Engineer: The target is the archaeal HydG protein, or possibly one domain of it: MSDTVKIMSIITDSHDTKTFEFQWDDKVSPGQFIMVWKPGMEEIPMSLSKTSRIKSITVKNIGKDTQKLCELGLGDPIRIRGPYGKGFDMKKSKNMLIIGGGVGTAAVIPVVKETGADTIIGARSAKDIIMDEVAGKYAKNLWLATDDGTKGFRGNVVQLMKEKVRENKYDMVIACGPEIMQYHLYKACVELNIDCQLSLERYMKCGAGVCGCCMMDDMRVCKDGPVFTKEQISKMSDFGVSKRDECGRLVKLG

The starting design is an 84-residue minibinder: MLKSDKVKFNDEQNVLNKHGEFIVTIDLAPDADVDLDELLEETKEYALENHGIDLSGLTLDDVSFVFDEEDNRIIFTGKPKKKR

Co-folded model of the target and the binder:
Amino acid sequence: MSDTVKIMSIITDSHDTKTFEFQWDDKVSPGQFIMVWKPGMEEIPMSLSKTSRIKSITVKNIGKDTQKLCELGLGDPIRIRGPYGKGFDMKKSKNMLIIGGGVGTAAVIPVVKETGADTIIGARSAKDIIMDEVAGKYAKNLWLATDDGTKGFRGNVVQLMKEKVRENKYDMVIACGPEIMQYHLYKACVELNIDCQLSLERYMKCGAGVCGCCMMDDMRVCKDGPVFTKEQISKMSDFGVSKRDECGRLVKLG
Amino acid sequence: MLKSDKVKFNDEQNVLNKHGEFIVTIDLAPDADVDLDELLEETKEYALENHGIDLSGLTLDDVSFVFDEEDNRIIFTGKPKKKR
Repeated sequence: MSDTVKIMSIITDSHDTKTFEFQWDDKVSPGQFIMVWKPGMEEIPMSLSKTSRIKSITVKNIGKDTQKLCELGLGDPIRIRGPYGKGFDMKKSKNMLIIGGGVGTAAVIPVVKETGADTIIGARSAKDIIMDEVAGKYAKNLWLATDDGTKGFRGNVVQLMKEKVRENKYDMVIACGPEIMQYHLYKACVELNIDCQLSLERYMKCGAGVCGCCMMDDMRVCKDGPVFTKEQISKMSDFGVSKRDECGRLVKLG
Repeated sequence: MLKSDKVKFNDEQNVLNKHGEFIVTIDLAPDADVDLDELLEETKEYALENHGIDLSGLTLDDVSFVFDEEDNRIIFTGKPKKKR
């Protein structure tokens, strides 16, 4: 079943990323997602960057469907369905570190707001950082990493995470971002014996776990995830290596 | 008429959409004590002065509103009254 909502607010997060706000009273836990559609695009999954009665989605313009979403104006309708998936389990941690990479930062902002935990936001360059102002209002400590060093720590979030773990005892890493970043984050968590919950994405058609397009090995991202524990990730062979395309074929990530 | 530095209208948002509906977002200070009737009257003044939109004659029964607890703001939506 789907709902039609109207865009109430538009925030330009960066040169290629916008956040769209709308009223939707359904309860959503941080880390869950919705399927979003408007005429002229395929339905795509979007994490919620705000989970209150005023919800938001944050869209990076990377293809034809996200381009259609980025064209939305105030009062424009979109069709949504959900929420779907299993969100982050924040009760399993007494001292967590939240890590956002690129537009994946948007998916962890609700966790930052709920917990106030130490947070790292990473991007390629200063111009690509999003939501550092929002995170800064809530996080106990906020650190930034840019691959090119134009803002904050010169390096990636994994390098900065390893530095901060030496200074603080974290029992959980919660993250969202590019899959390669999350793969290296997972490996670091294994080496350091720190638990993690990672929000992973795959191509989706149904959102309800029935079509199989979102598979990662024998798990459906839309039903079994999108948030996966360290233990679940340890059983994956596709993670960080390959993904399925629109036709279900395995394609190497890089 | 509300005279308070604890209420701020969000100038970055388009007030009237292509469907003839207004959307006005009002940021509140944490300790703001807000009367919705008075806030709506101030919203009418803001809309006219800043966007040229005549909302006279609207009451709270004519508009929809939502309190966004997370960002501590009120959002009014509705339609201006028709003119002959």

Where do they meet?

Analyst: Mostly along the target's strands and loops. Target Met8, Ile54 and Leu74 offer nonpolar surface, Lys6, Lys50 and Lys113 positive charge, and Glu21 and Asp76 negative charge. Every structure and binding outcome here is a computed prediction, with nothing measured.

Engineer: The first candidate is p.Asp68Asn. This binder strand aspartate packs against target Ile54 and forms a salt bridge with Lys50, close to the like-charged target Glu21. Would predicted binding suffer?

Analyst: Yes, severely. No reliable bound arrangement emerges. Asparagine keeps the shape but drops the charge, so the attraction to Lys50 probably outweighs any repulsion from Glu21.

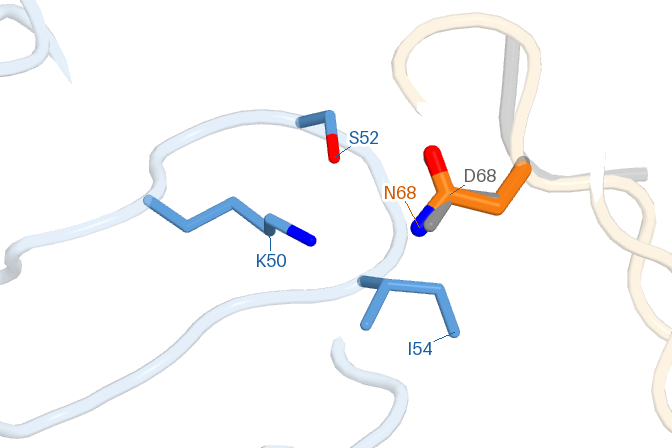
The p.Asp68Asn edit near target Lys50, Ser52 and Ile54, with the old side chain gray, the new one orange and target residues blue. Throughout, dashed lines are the polar contacts of just the one model drawn; only those that persist from model to model count as bonds in the text.

Engineer: Binder Asp62, in a loop, has no lasting contact with the target. With p.Asp62Glu, would the modelled hold be firmer?

Analyst: No, about as firm as before. The longer glutamate finds no partner either.

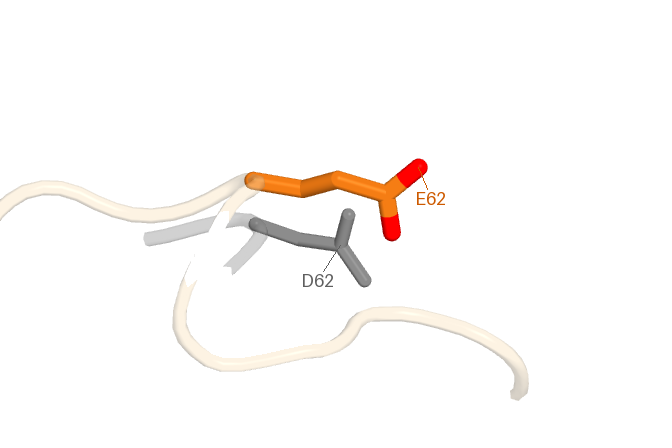
The p.Asp62Glu edit, with no target residue near enough to draw.

Engineer: Binder Gln13, in a loop, hydrogen-bonds to the backbone of target Ile10. Explain what p.Gln13Asn does to predicted binding.

Analyst: It leaves it essentially unchanged. The shorter amide keeps that bond and also rests against target Ser9, so either length seems to serve. We keep the starting design.

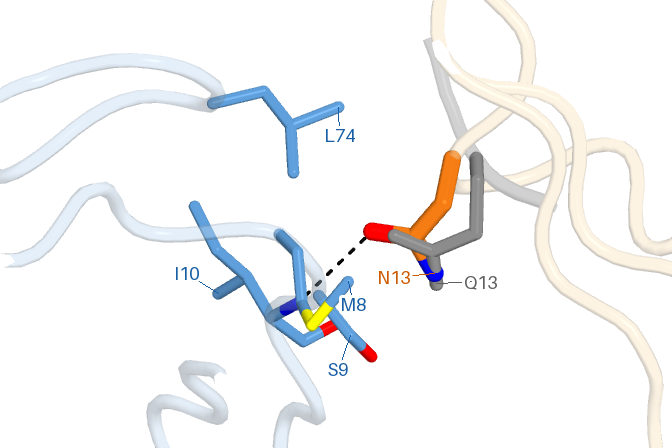
The p.Gln13Asn edit beside target Met8, Ser9, Ile10 and Leu74.

Engineer: Next come p.Glu21Arg, p.Glu70Pro and p.Arg73Met together. Binder Glu21 pairs with target Lys6. Binder Glu70 lies against target Lys50, Ser52 and Lys113, pairing with the last, and binder Arg73 pairs with target Glu21 near Lys50. Is the target expected to be bound less tightly?

Analyst: Yes, much less, and the complex has no dependable placement. The charges behind three salt bridges are removed or reversed, and proline constrains the loop. Any of these could be responsible.

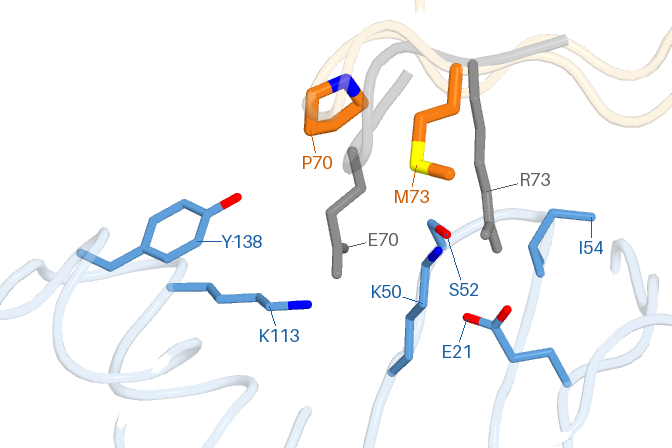
The p.Glu70Pro and p.Arg73Met edits overlaid on the earlier pose, near target Glu21, Lys50 and Lys113.

Engineer: Binder Thr77, on a strand, only grazes target Met8. What is the computed verdict on p.Thr77Ile: tighter, looser or the same?

Analyst: Tighter, making this the best design so far. Isoleucine packs against Met8, and replacing a hydroxyl with hydrocarbon plausibly suits that greasy side chain. Binder Val66 also switches from target Gln23 and Ile54 to Met8. Binder His19 gains a hydrogen bond to the target Gly75 backbone, while binder Gln13 loses its bond to Ile10.

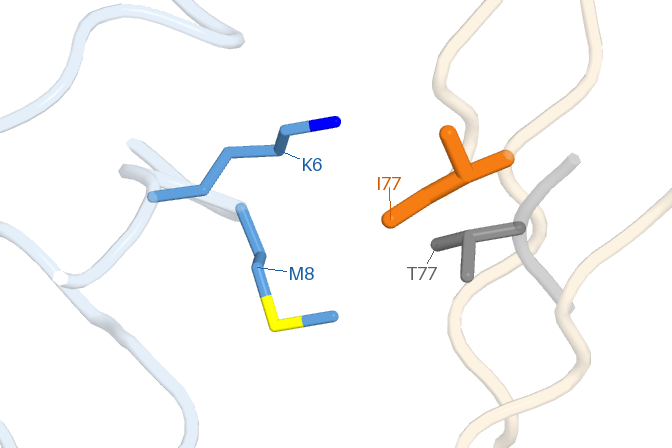
The p.Thr77Ile edit beside target Lys6 and Met8.

Engineer: Binder Gln13 now just brushes target Leu74. If p.Gln13Asn were made on this background, would predicted binding suffer?

Analyst: No, it would hold steady. Asparagine settles against Leu74 without evident benefit, and the edit is left out.

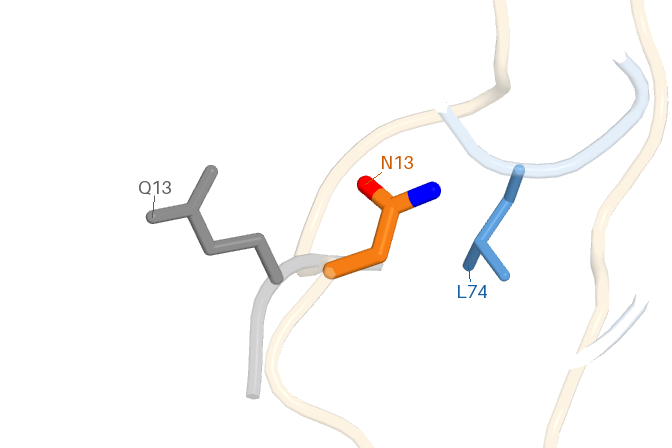
The p.Gln13Asn edit beside target Leu74.

Engineer: Take p.Glu12Asp with p.Arg73Lys. Binder Glu12, in a loop, hardly reaches target Ile10, and strand residue Arg73 still pairs with target Glu21 near Lys50. Would the modelled hold be firmer?

Analyst: Yes, firmer, and both edits carry forward. Asp12 has no stable contact, while Lys73 keeps the same salt bridge and the same positive neighbor. The contacts do not explain the gain, and neither edit can be credited alone.

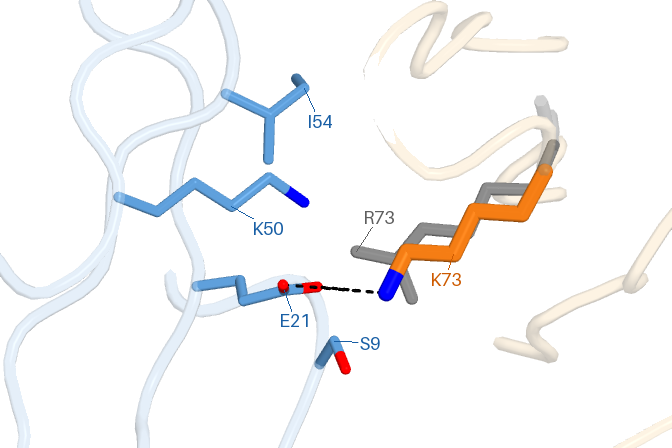
The p.Arg73Lys edit among target Ser9, Glu21, Lys50 and Ile54.

Engineer: Binder His19, in a loop, rests on target Gly75 and hydrogen-bonds to its backbone and to Asp76. What does p.His19Tyr do to predicted binding?

Analyst: It enhances it, and joins the best design so far. Tyrosine gives up the backbone bond but keeps one to Asp76, and packs against both Gly75 and Asp76. Its larger ring probably covers more of this surface while still offering a polar group.

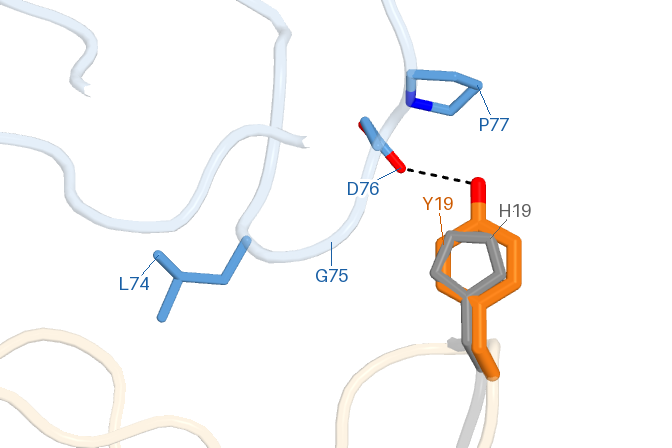
The p.His19Tyr edit beside target Leu74, Gly75, Asp76 and Pro77.

Engineer: Now p.Asn17Leu, p.Thr25Arg and p.Ile75Trp, all on binder strands. Asn17 hydrogen-bonds to the backbone of target Leu74, Thr25 skims target Ser9, and Ile75 packs against target Met8. Is the target expected to be bound less tightly?

Analyst: Yes, far less. Leu17 and Arg25 find no consistent partners, while Trp75 spreads over target Met8, Ser9 and Ile54. Binder Val66 gains target Gln23 and binder Asp68 bonds to target Ser52, but binder Tyr19 loses Asp76 and binder Ile23 loses its contact with Leu74. The bulky tryptophan may displace the binder, or the missing Asn17 bond may matter more.

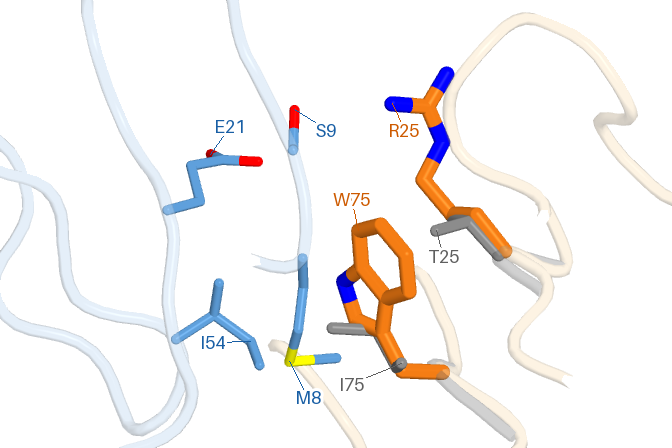
The p.Ile75Trp and p.Thr25Arg edits near target Met8, Ser9, Glu21 and Ile54, with the old binder overlaid on the new pose.

Engineer: Binder Ser4 is a loop residue with no regular target contact. What is the computed verdict on p.Ser4Lys?

Analyst: The same. Lysine also stays clear of the target, so its charge presumably has nothing to pair with.

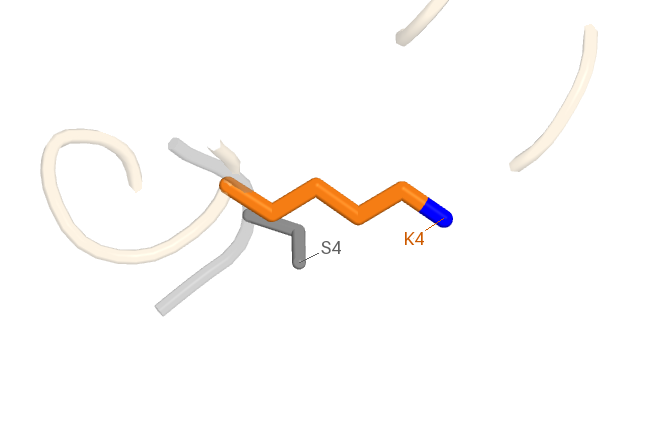
The p.Ser4Lys edit, with no target residue within drawing range.

Engineer: Consider p.Phe67Val with p.Asp71Gln. Binder Phe67, on a strand, lightly touches target Arg53 and Ile54. Binder Asp71, in a loop near target Glu21, lies against target Lys50 and forms salt bridges with it and Lys113. Would predicted binding suffer?

Analyst: Yes, badly, with no trustworthy docked structure. Glutamine cannot form those salt bridges, though losing the phenylalanine ring could also unsettle the binder. This pair cannot separate the two effects.

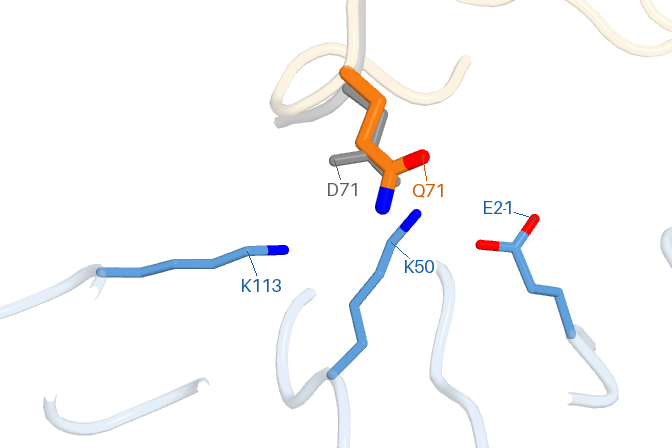
The p.Asp71Gln edit overlaid on the earlier pose, near target Glu21, Lys50 and Lys113.

Engineer: Binder Thr25 still skims target Ser9. With p.Thr25Asn, would the modelled hold be firmer?

Analyst: No, about as firm. Asparagine hydrogen-bonds to the backbone of target Met8, while binder Asp71 stops packing against Lys50. The two may offset each other, and the edit is not kept.

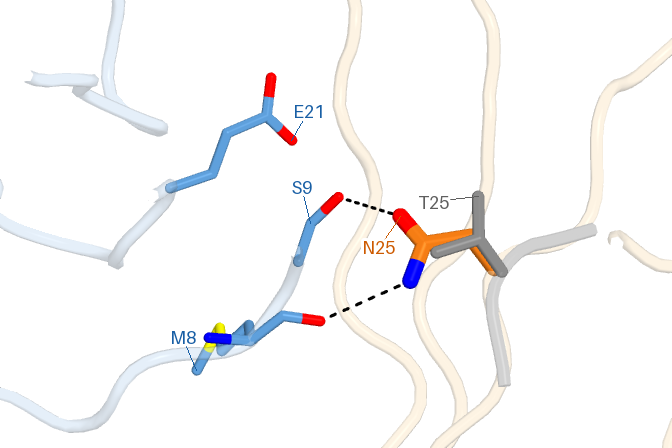
The p.Thr25Asn edit beside target Met8, Ser9 and Glu21.

Engineer: Binder Val7, on the first strand, makes no persistent target contact. Explain what p.Val7Ile does to predicted binding.

Analyst: It leaves it about where it was. The extra carbon brings no contact with the target.

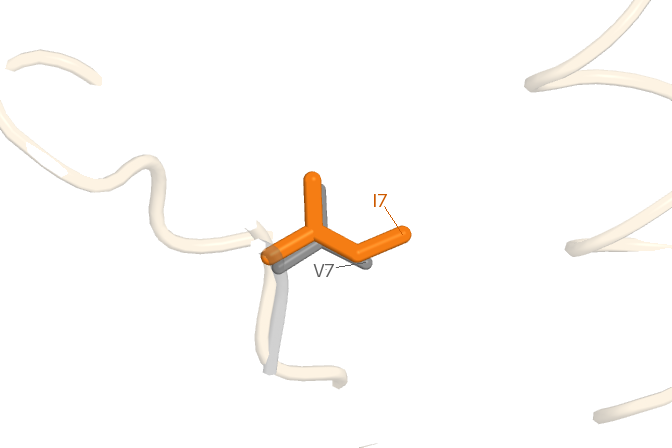
The p.Val7Ile edit, with no target residue close enough to show.

Engineer: The next candidate combines p.Glu21Asp, p.Ile23Gln and p.Lys73Glu on the binder's strands. Binder Glu21 pairs with target Lys6, Ile23 packs against target Leu74, and Lys73 pairs with target Glu21 near Lys50. Is the target expected to be bound less tightly?

Analyst: Yes, by a wide margin, and no convincing complex forms. Aspartate shortens the reach to Lys6, glutamine makes a nonpolar contact polar, and Glu73 would face another acid. Each is a plausible cause, but none is isolated.

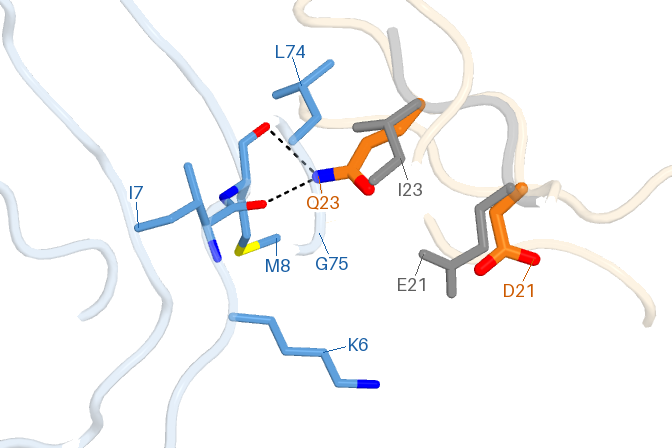
The p.Ile23Gln and p.Glu21Asp edits near target Lys6, Met8 and Leu74.

Engineer: Binder Asp71 still bridges target Lys50 and Lys113. What is the computed verdict on p.Asp71Asn alone?

Analyst: Much looser, without a credible binding position. Since the shape hardly changes, the lost charge is the likely cause. That would also fit the earlier glutamine candidate.

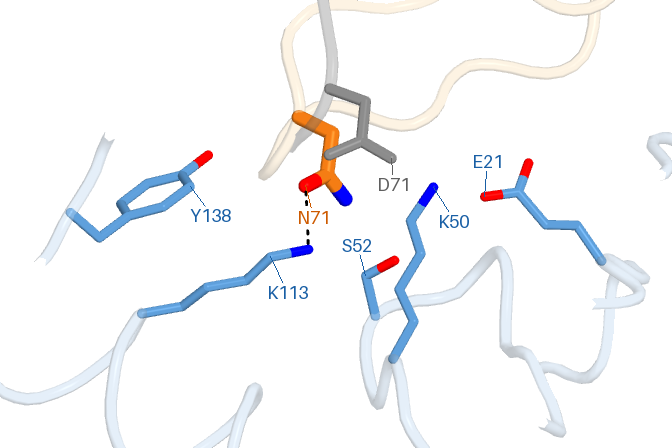
The p.Asp71Asn edit overlaid on the earlier pose, near target Glu21, Lys50, Ser52 and Lys113.

Engineer: Now p.Gln13Asn, p.Asn14Ala and p.Thr25Asn together. Binder Gln13 rests against target Leu74, strand residue Asn14 has no settled contact, and Thr25 grazes target Ser9. Would predicted binding suffer?

Analyst: No, it would improve, and all three enter the best design so far. Asn13 packs against target Ser9 and bonds to the Ile10 backbone, Ala14 brushes Leu74, and Asn25 bonds to Ser9 and the Met8 backbone. Binder Val15 gains Leu74, and binder Lys73 bonds to Ser9. Binder Lys18 loses its salt bridge to target Asp76, and binder Asp71 loses its Lys113 bridge and its packing on Lys50.

The hydrogen bonds along the target strand may explain the gain. However, each new asparagine made little difference alone, and the alanine never appears alone, so credit stays with the combination.

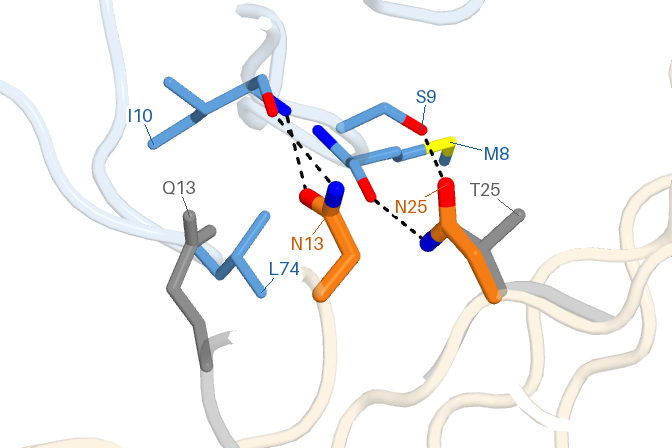
The p.Gln13Asn and p.Thr25Asn edits near target Met8, Ser9, Ile10 and Leu74, with the old binder overlaid on the new pose.

Engineer: Binder Val66, on a strand, packs against target Met8. With p.Val66Phe, would the modelled hold be firmer?

Analyst: No, much as before. The ring keeps Met8 and reaches target Gln23, so there seems to be room for bulk but little reward. Valine stays.

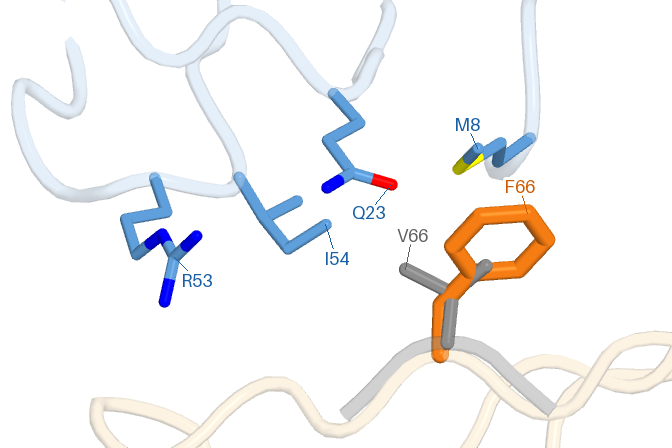
The p.Val66Phe edit among target Met8, Gln23, Arg53 and Ile54.

Engineer: Binder Asp68 still pairs with target Lys50 and touches Ile54, near target Glu21. What does p.Asp68Ile do to predicted binding?

Analyst: It impairs it greatly, leaving no well-defined complex. Isoleucine might suit Ile54, but like asparagine it cannot form the salt bridge, which again points to the charge.

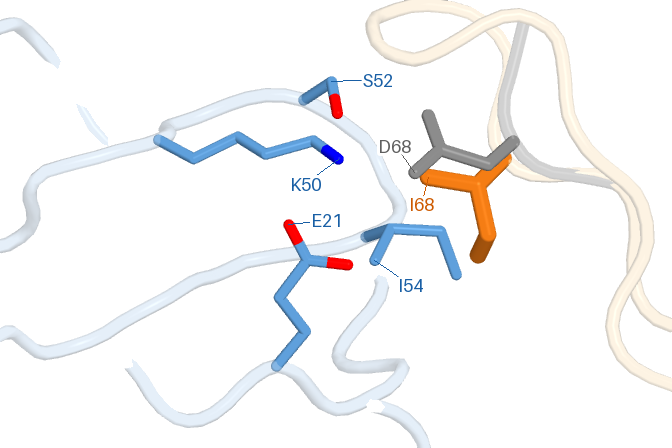
The p.Asp68Ile edit overlaid on the earlier pose, near target Glu21, Lys50, Ser52 and Ile54.

Engineer: Which design comes out best overall?

Analyst: The one carrying p.Glu12Asp, p.Gln13Asn, p.Asn14Ala, p.His19Tyr, p.Thr25Asn, p.Arg73Lys and p.Thr77Ile. It is predicted to bind far better than the start, with a confidently modelled interface.

Its sequence is: MLKSDKVKFNDDNAVLNKYGEFIVNIDLAPDADVDLDELLEETKEYALENHGIDLSGLTLDDVSFVFDEEDNKIIFIGKPKKKR

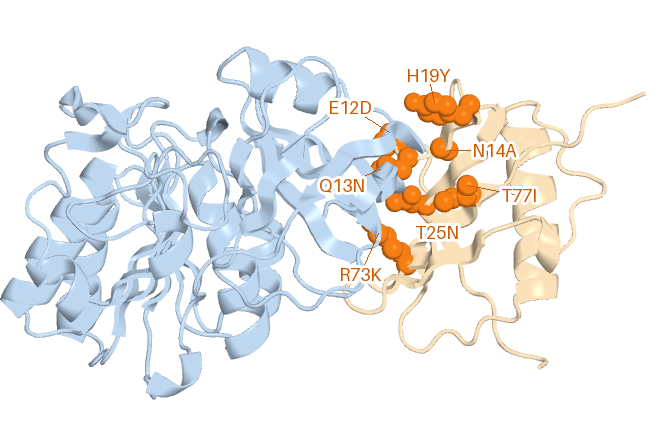
The whole final complex, with the target pale blue, the binder pale orange and side chains that differ from the start as orange spheres.

Engineer: So what does this target want from a binder?

Analyst: Most clearly, the predictions favor acids facing target Lys50, supplied by binder Asp68 and Asp71. They also favor keeping binder Glu70 by target Lys113, binder Glu21 by target Lys6 and binder Lys73 by target Glu21, though those positions change only in groups.

They favor nonpolar side chains around target Met8, from binder Val66 and Ile75, and against Leu74, from binder Val15 and Ile23. Binder Ile77 helps when introduced, although its Met8 contact is not among the final design's main ones. Binder Tyr19 suits target Gly75 and Asp76, and asparagines at binder positions 13, 17 and 25 reach the target backbone at Ile10, Leu74 and Met8.

Avoid neutralizing either aspartate, even with a similarly shaped amide. Be wary of reversing paired charges or combining added bulk with lost hydrogen bonds, and expect little from single edits at binder positions 4, 7 and 62, away from the interface.